The surface that this antibody Fv covered on its target, a bacterial DUF6883 domain-containing protein, was built around a loop bearing a proline and a phenylalanine side by side. Neighbouring strands added nonpolar side chains, and acidic and basic residues completed the site.

Target sequence: MKLPRNREAIVPERKITEYLLSESHPVGKAKARYFRALGYSERNASQLKEDLTAIAVTYEVTEMIDTPFGRKYVVDGALATPGGIKARVRTVWIVEAGEDISRFVTAYPREEENRGVESD

Starting Fv: VH: QVQLVQSGAEVKKPGASVKVSCKGSGYTFTKYKIHWVRQAPGQRLEWIGEINVGRGSTYYNQKFKGRVTLTVDISASTAYMELSSLRSEDTAVYYCAREPLGRELLGAFDVWGQGTLVTVSS VL: DVVMTQSPLSLPVTPGEPASISCRSSQSLFDFDGDNILNWYLQKPGQSPQLLIYGGSNRFSGVPDRFSGSGSGTDFTLKISRVEAEDVGVYYCMQAVLYPLTFGQGTKVEIK

Computed backbone of the complex, before any changes:
Amino acid sequence: MKLPRNREAIVPERKITEYLLSESHPVGKAKARYFRALGYSERNASQLKEDLTAIAVTYEVTEMIDTPFGRKYVVDGALATPGGIKARVRTVWIVEAGEDISRFVTAYPREEENRGVESD
Amino acid sequence: QVQLVQSGAEVKKPGASVKVSCKGSGYTFTKYKIHWVRQAPGQRLEWIGEINVGRGSTYYNQKFKGRVTLTVDISASTAYMELSSLRSEDTAVYYCAREPLGRELLGAFDVWGQGTLVTVSS
Amino acid sequence: DVVMTQSPLSLPVTPGEPASISCRSSQSLFDFDGDNILNWYLQKPGQSPQLLIYGGSNRFSGVPDRFSGSGSGTDFTLKISRVEAEDVGVYYCMQAVLYPLTFGQGTKVEIK
């Protein structure tokens, strides 16, 4: 199955600029180092947003997890990164209770997939 | 005025079922979840499960697996909890409570019903 | 299941004096957006529970400002700056970050 209403999935700008690319974020800084090494930065933050959205549109859900605030969906896929390599990532999305549209939660390297769903 | 009004006290024998009603008024019923919580005499509050009123979707505490059913009648603005195969340890006050959908109150229950005493005795 | 542990379980107080109640969780109560999904209720004698504090520190509408909540992650505190007679009852913390939703044992506050 695919992410519900996947073509309308939302990637909040703050999740890109203040979390995934922020080396000062207390929880996200290791992720920031990873995505920066792939060639993402403040100058092309919109590209990271577009690439994460493309994962939501292109790939299938690998896991669903019910939480009190909504249903989380894990979508594994590949980024065609600015650095010129394809990187396999695990992305986590949520459809909040009372909503119909998916929202981006987090992303991290697929190499660590055996750790399960990570929520920040 | 926002209210949740529950059905009256019930006395049941072991093995029977009970169905408690919870009528909401003064608000848009479908914009909330309804939770059910019980409290045995002298014990802590215990969560039974929830129903998303607008979607009809439910989630149950595994402790009650197969014995509890949550339903809604949207046209009557009423939620129901049915507990089957009653045992003496099911004697408790049963509450309904609402939670707004989304993150407005971060999972909190802002309005509670008055409670329904269910007594299970032989 | 997330285990919620309150202390003390019984808290006799003199009116006008402060009270402090601790709530600890067996795992972090941060959700996906970094909010603490920890809520406090008061159950007065013979009544249903009523909401006091949501998200660890936010006072619910109509709750007097003598009530305050603090803490994050796994350690939370409810404080009453000056206890009044109407504040007697059992105080419960509840987590709503993971299913099943779970409550602490309760802290009975009573006038001594």

Residues are numbered sequentially along each chain, not by an antibody convention. The prefixes H: and L: mark the binder's heavy and light chains, and residues without a prefix belong to the target. All structures and all effects on binding were computed rather than measured.

In the starting design, which served as the first running best, L:Tyr99 and L:Leu101 lay against Pro68, while H:Lys33 hydrogen-bonded to its backbone. L:Phe32 and L:Ile37 met Phe69, and H:Tyr59 rested on Asp66. Salt bridges joined H:Arg55 to Asp100, and L:Asp33 to Arg14 and Arg103.

The first variant, L:V97F/L:Y99L in CDR-L3, was predicted to be harmful. L:Val97 had only grazed Pro68, whereas L:Tyr99 had stretched across Asp66, Thr67 and Pro68. The variant could not be placed reliably on the target. Leucine may have covered this stretch less well than a flat ring, or phenylalanine may have crowded the loop, but the two effects could not be separated.

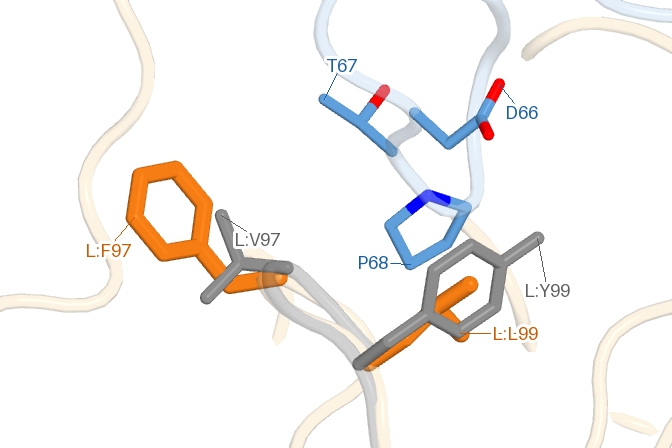
L:V97F/L:Y99L beside Asp66, Thr67 and Pro68, with old side chains in gray, new ones in orange and target residues in blue. The close-ups each come from a single predicted structure, whose polar contacts are dashed; the description keeps to bonds found in a majority of the models.

With L:I37F in CDR-L1, the Fv was less likely to bind, by the model. The isoleucine had packed against Phe69, and no dependable binding arrangement emerged for its replacement. Two aromatic rings can pair well, but this space perhaps lacked room for a second.

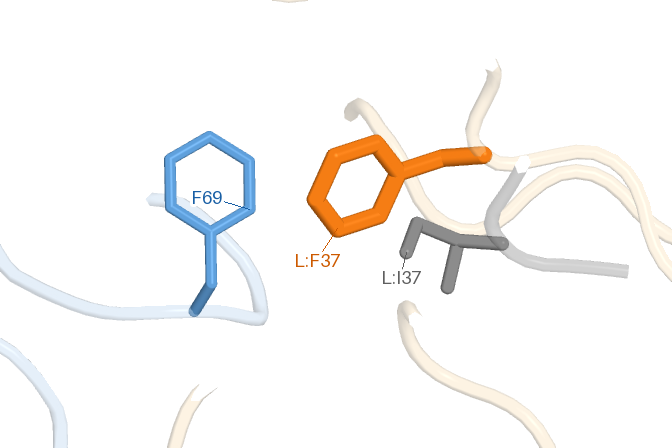
L:I37F next to Phe69 of the target.

L:D33W, in the same loop, was predicted to be harmful. Tryptophan could not replace the aspartate's salt bridges to Arg14 and Arg103, and the position of the Fv became uncertain. Lost charge, added bulk or both could account for this, and the starting design remained the running best.

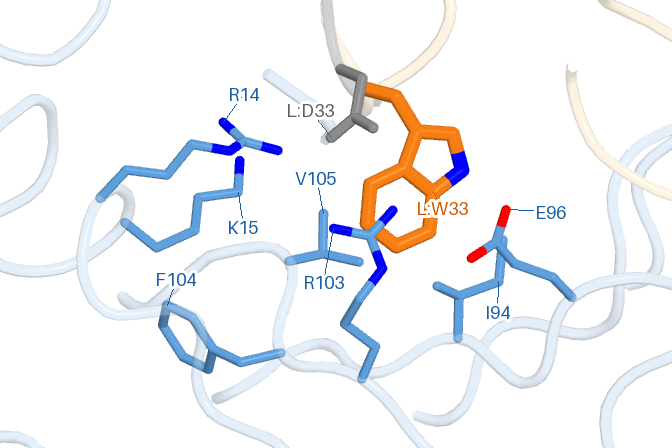
L:D33W among target residues including Arg14, Lys15 and Arg103.

The CDR-L3 mutation L:A96M was predicted to be harmless, though no improvement. Alanine had scarcely reached Pro68 and Phe69. Methionine packed against Pro68, and L:Tyr99 gained a hydrogen bond to the Thr67 backbone. These extra contacts brought no evident benefit, and alanine was kept.

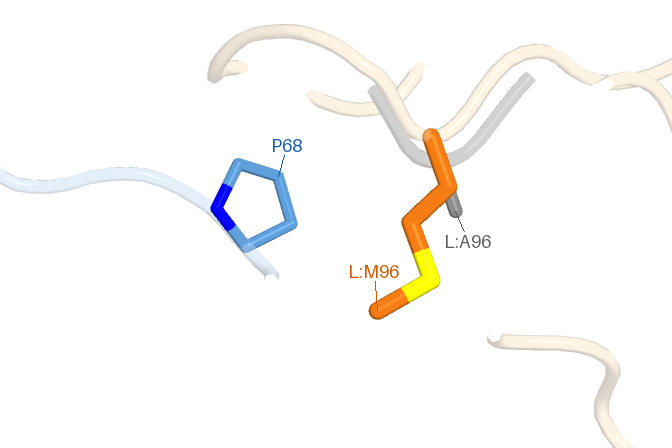
L:A96M beside Pro68 of the target.

H:N52I, in CDR-H2, made the Fv far more likely to bind, by the model. Asparagine had held no steady contact, but isoleucine settled against Ala97, whose methyl group suits a nonpolar partner. H:Arg55 also gained a hydrogen bond to the Gly98 backbone, and L:Asp33 a salt bridge to Lys15, suggesting that one local contact had helped seat both chains. This variant became the running best.

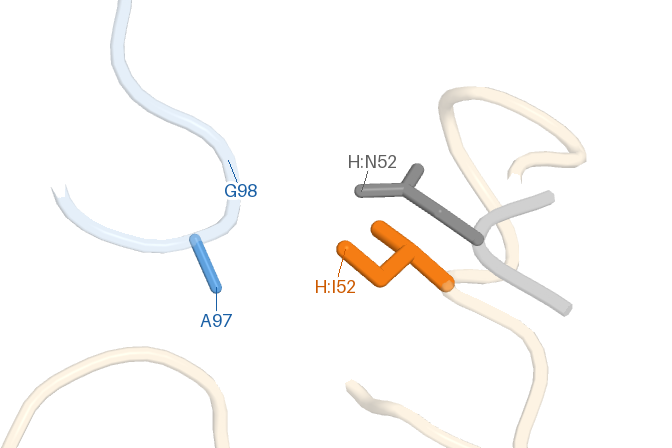
H:N52I with Ala97 and Gly98 of the target.

On that background, H:G107M/L:F32Q was predicted to be harmful. In CDR-H3, methionine packed against Pro68 and Phe69, where glycine had only brushed Phe69. L:Phe32 had by now lain against Lys72, Ile94 and Val105; glutamine kept the Val105 contact and hydrogen-bonded to Lys72. Elsewhere, H:Arg55 lost its bond to Gly98. The pair may have shifted the Fv enough to outweigh the new contacts, and it was dropped.

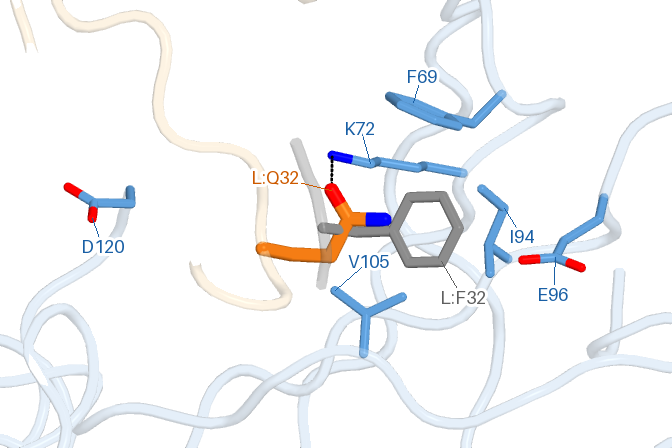
L:F32Q near target residues including Lys72, Ile94 and Val105.

The variant H:K33V/L:D33Q was far less likely to bind, by the model, and had no reliable placement. Valine could not reproduce the hydrogen bond from H:Lys33, in CDR-H1, to the Pro68 backbone, and neutral glutamine could not form a salt bridge with Lys15. Either loss might have dominated.

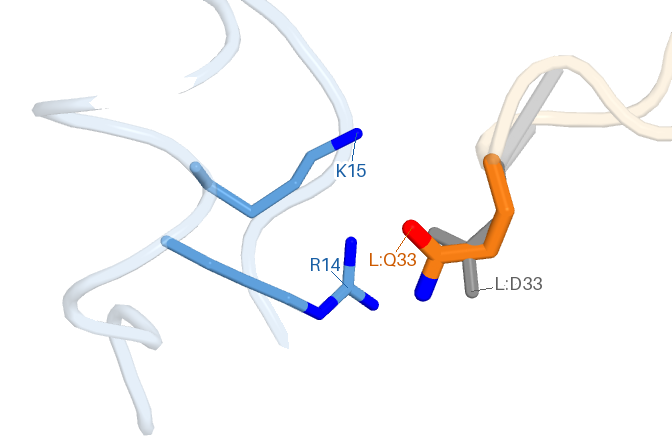
L:D33Q beside Arg14 and Lys15 of the target.

Next came H:G54K/L:F32Q, which was predicted to be helpful and became the running best. H:Gly54 had made no lasting contact, whereas lysine lay against Gly98 and hydrogen-bonded to its backbone, which glycine leaves accessible. L:Gln32 retained packing with Lys72 and Val105 but not Ile94. L:Asp33 regained its bridge to Arg103, although it also approached the like charge of Glu96. Since L:F32Q had now appeared in both a loss and a gain, the accompanying heavy-chain mutation probably made the difference.

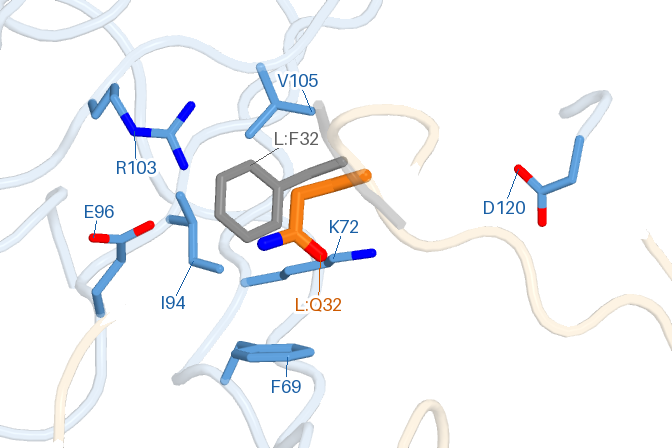
L:F32Q with target residues including Lys72, Glu96, Arg103 and Val105.

H:K33S/L:Q32F was predicted to be very harmful, leaving no trustworthy model of the complex. It exchanged the glutamine beside Lys72 and Val105 for the original phenylalanine, and put a much shorter side chain where lysine had reached the Pro68 backbone. Earlier designs had accommodated L:Phe32, and both variants lacking H:Lys33 had fared very poorly. Loss of the lysine was therefore the likelier cause, though it was never tested alone.

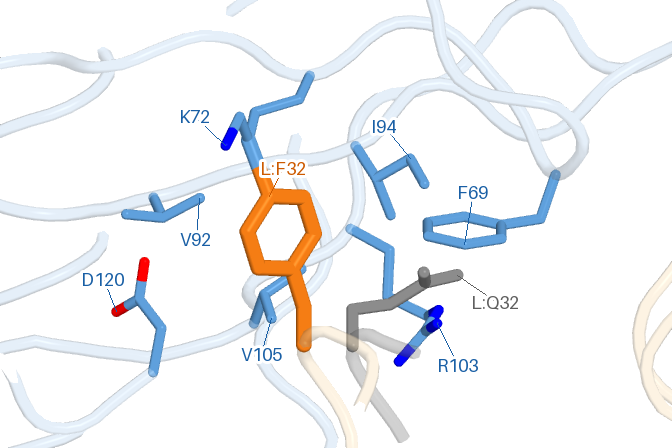
L:Q32F among target residues including Phe69, Lys72 and Val105.

L:Y99F left the Fv about as likely to bind as the running best, by the model. Phenylalanine covered Asp66, Thr67 and Pro68 just as tyrosine had, implying that the ring mattered more than its hydroxyl. Tyrosine stayed.

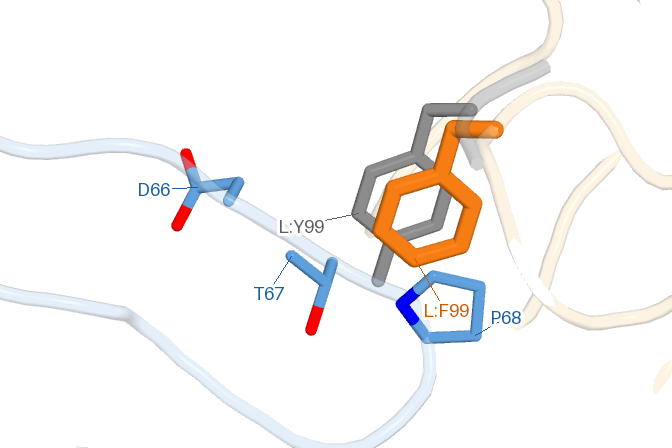
L:Y99F alongside Asp66, Thr67 and Pro68 of the target.

The pair L:D33E/L:L98Q was predicted to be helpful. Glutamate, one methylene longer than aspartate, kept the salt bridge to Lys15, gave up the one to Arg103 and no longer sat near Glu96. L:Phe30 gained contact with Val27, and L:Gln32 traded its packing against Lys72 and Val105 for a hydrogen bond to Lys72. L:Gln98, like the leucine before it, only skimmed Pro68. Relief of charge repulsion and a resettled CDR-L1 offered a plausible explanation, although a contribution from L:L98Q could not be excluded. Both mutations were carried forward.

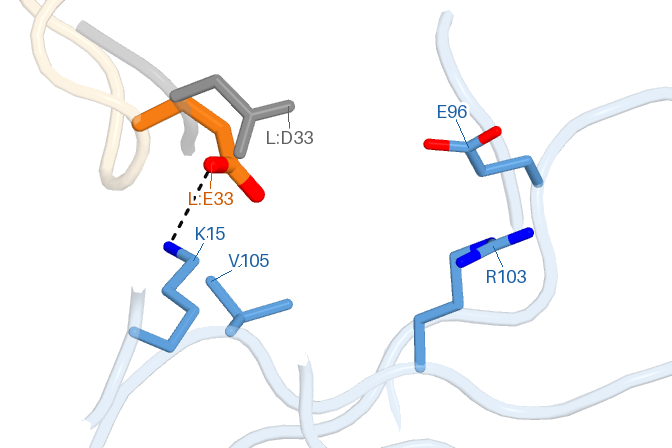
L:D33E with Lys15, Glu96, Arg103 and Val105 of the target.

L:I37P was predicted to be harmless but gave no advantage, so it was not retained. Proline packed against Phe69 as isoleucine had. Taken with L:I37F, this suggested that the position suited aliphatic side chains better than a large aromatic one.

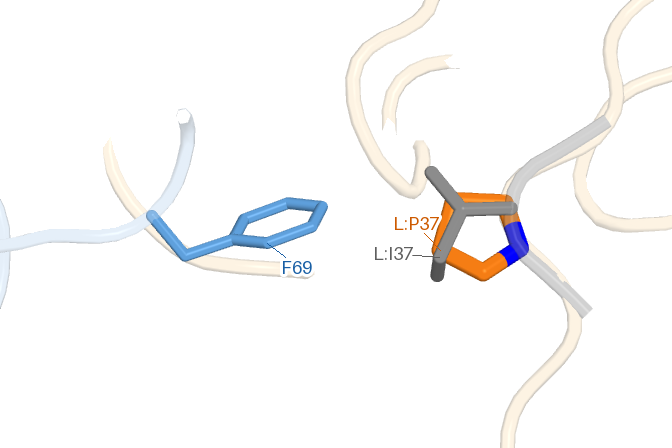
L:I37P next to Phe69 of the target.

With H:K54R/L:A96G, binding became less likely, by the model. Arginine preserved the Gly98 contacts and added a salt bridge to Glu99, while glycine, like alanine, hardly reached Pro68 or Phe69. L:Glu33 gained a bridge to Arg14 and L:Gln32 touched Val105 again, but H:Arg55 lost its packing with Gly98, as did L:Phe30 with Val27. Those losses, or a more flexible CDR-L3, may have outweighed the added salt bridges. Neither mutation was kept.

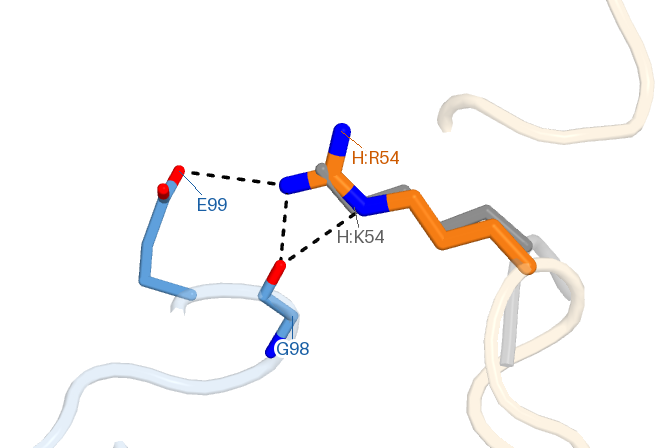
H:K54R beside Gly98 and Glu99 of the target.

H:R55K/H:G102A was predicted to be harmful. Lysine kept the Asp100 salt bridge and the packing against Gly98, but hydrogen-bonded to the backbone of Glu99 instead of Gly98. In CDR-H3, alanine lost the faint contact that glycine had made with Phe69. These small differences did not clearly explain the result.

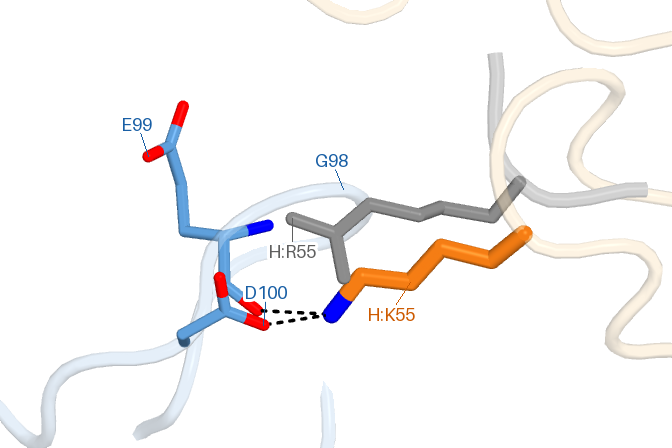
H:R55K with Gly98, Glu99 and Asp100 of the target.

The best design overall thus carried H:N52I/H:G54K/L:F32Q/L:D33E/L:L98Q. Its interface was predicted with confidence, and it was far more likely to bind than the start, by the model.

Final Fv: VH: QVQLVQSGAEVKKPGASVKVSCKGSGYTFTKYKIHWVRQAPGQRLEWIGEIIVKRGSTYYNQKFKGRVTLTVDISASTAYMELSSLRSEDTAVYYCAREPLGRELLGAFDVWGQGTLVTVSS VL: DVVMTQSPLSLPVTPGEPASISCRSSQSLFDQEGDNILNWYLQKPGQSPQLLIYGGSNRFSGVPDRFSGSGSGTDFTLKISRVEAEDVGVYYCMQAVQYPLTFGQGTKVEIK

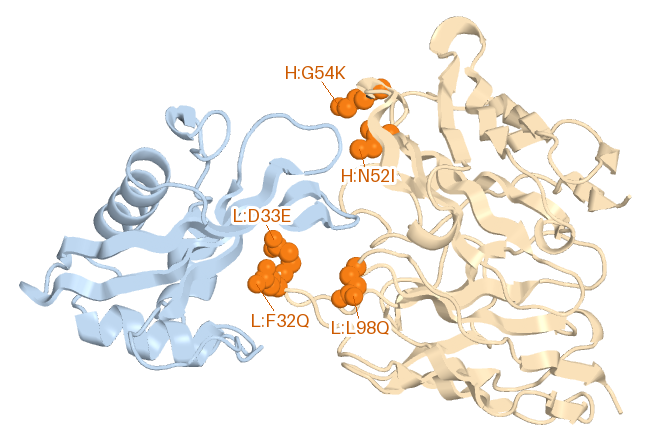
The final complex, with the target in pale blue, the binder in pale orange and side chains that differ from the start as orange spheres.

The predictions favored a binder that held the Pro68–Phe69 loop with a backbone hydrogen bond from H:Lys33, an aromatic ring at L:99 and an aliphatic side chain at L:37, supported by L:Leu101 and H:Arg103. Along the Ala97–Asp100 loop, they most clearly favored nonpolar isoleucine at H:52, together with H:Lys54 and H:Arg55 to engage the Gly98 backbone and, through the arginine, Asp100. In CDR-L1, the preferred combination paired a glutamate at L:33 with Lys15, L:Gln32 with Lys72 and L:Phe30 with Val27.

The changes to avoid were replacing H:Lys33, removing the acid at L:33 or the ring at L:99, and placing phenylalanine at L:37. Added bulk at L:97 or H:107 and lysine–arginine exchanges at H:54 or H:55 were also suspect. Most of these warnings came from paired mutations, so the blame on any one position remained an inference.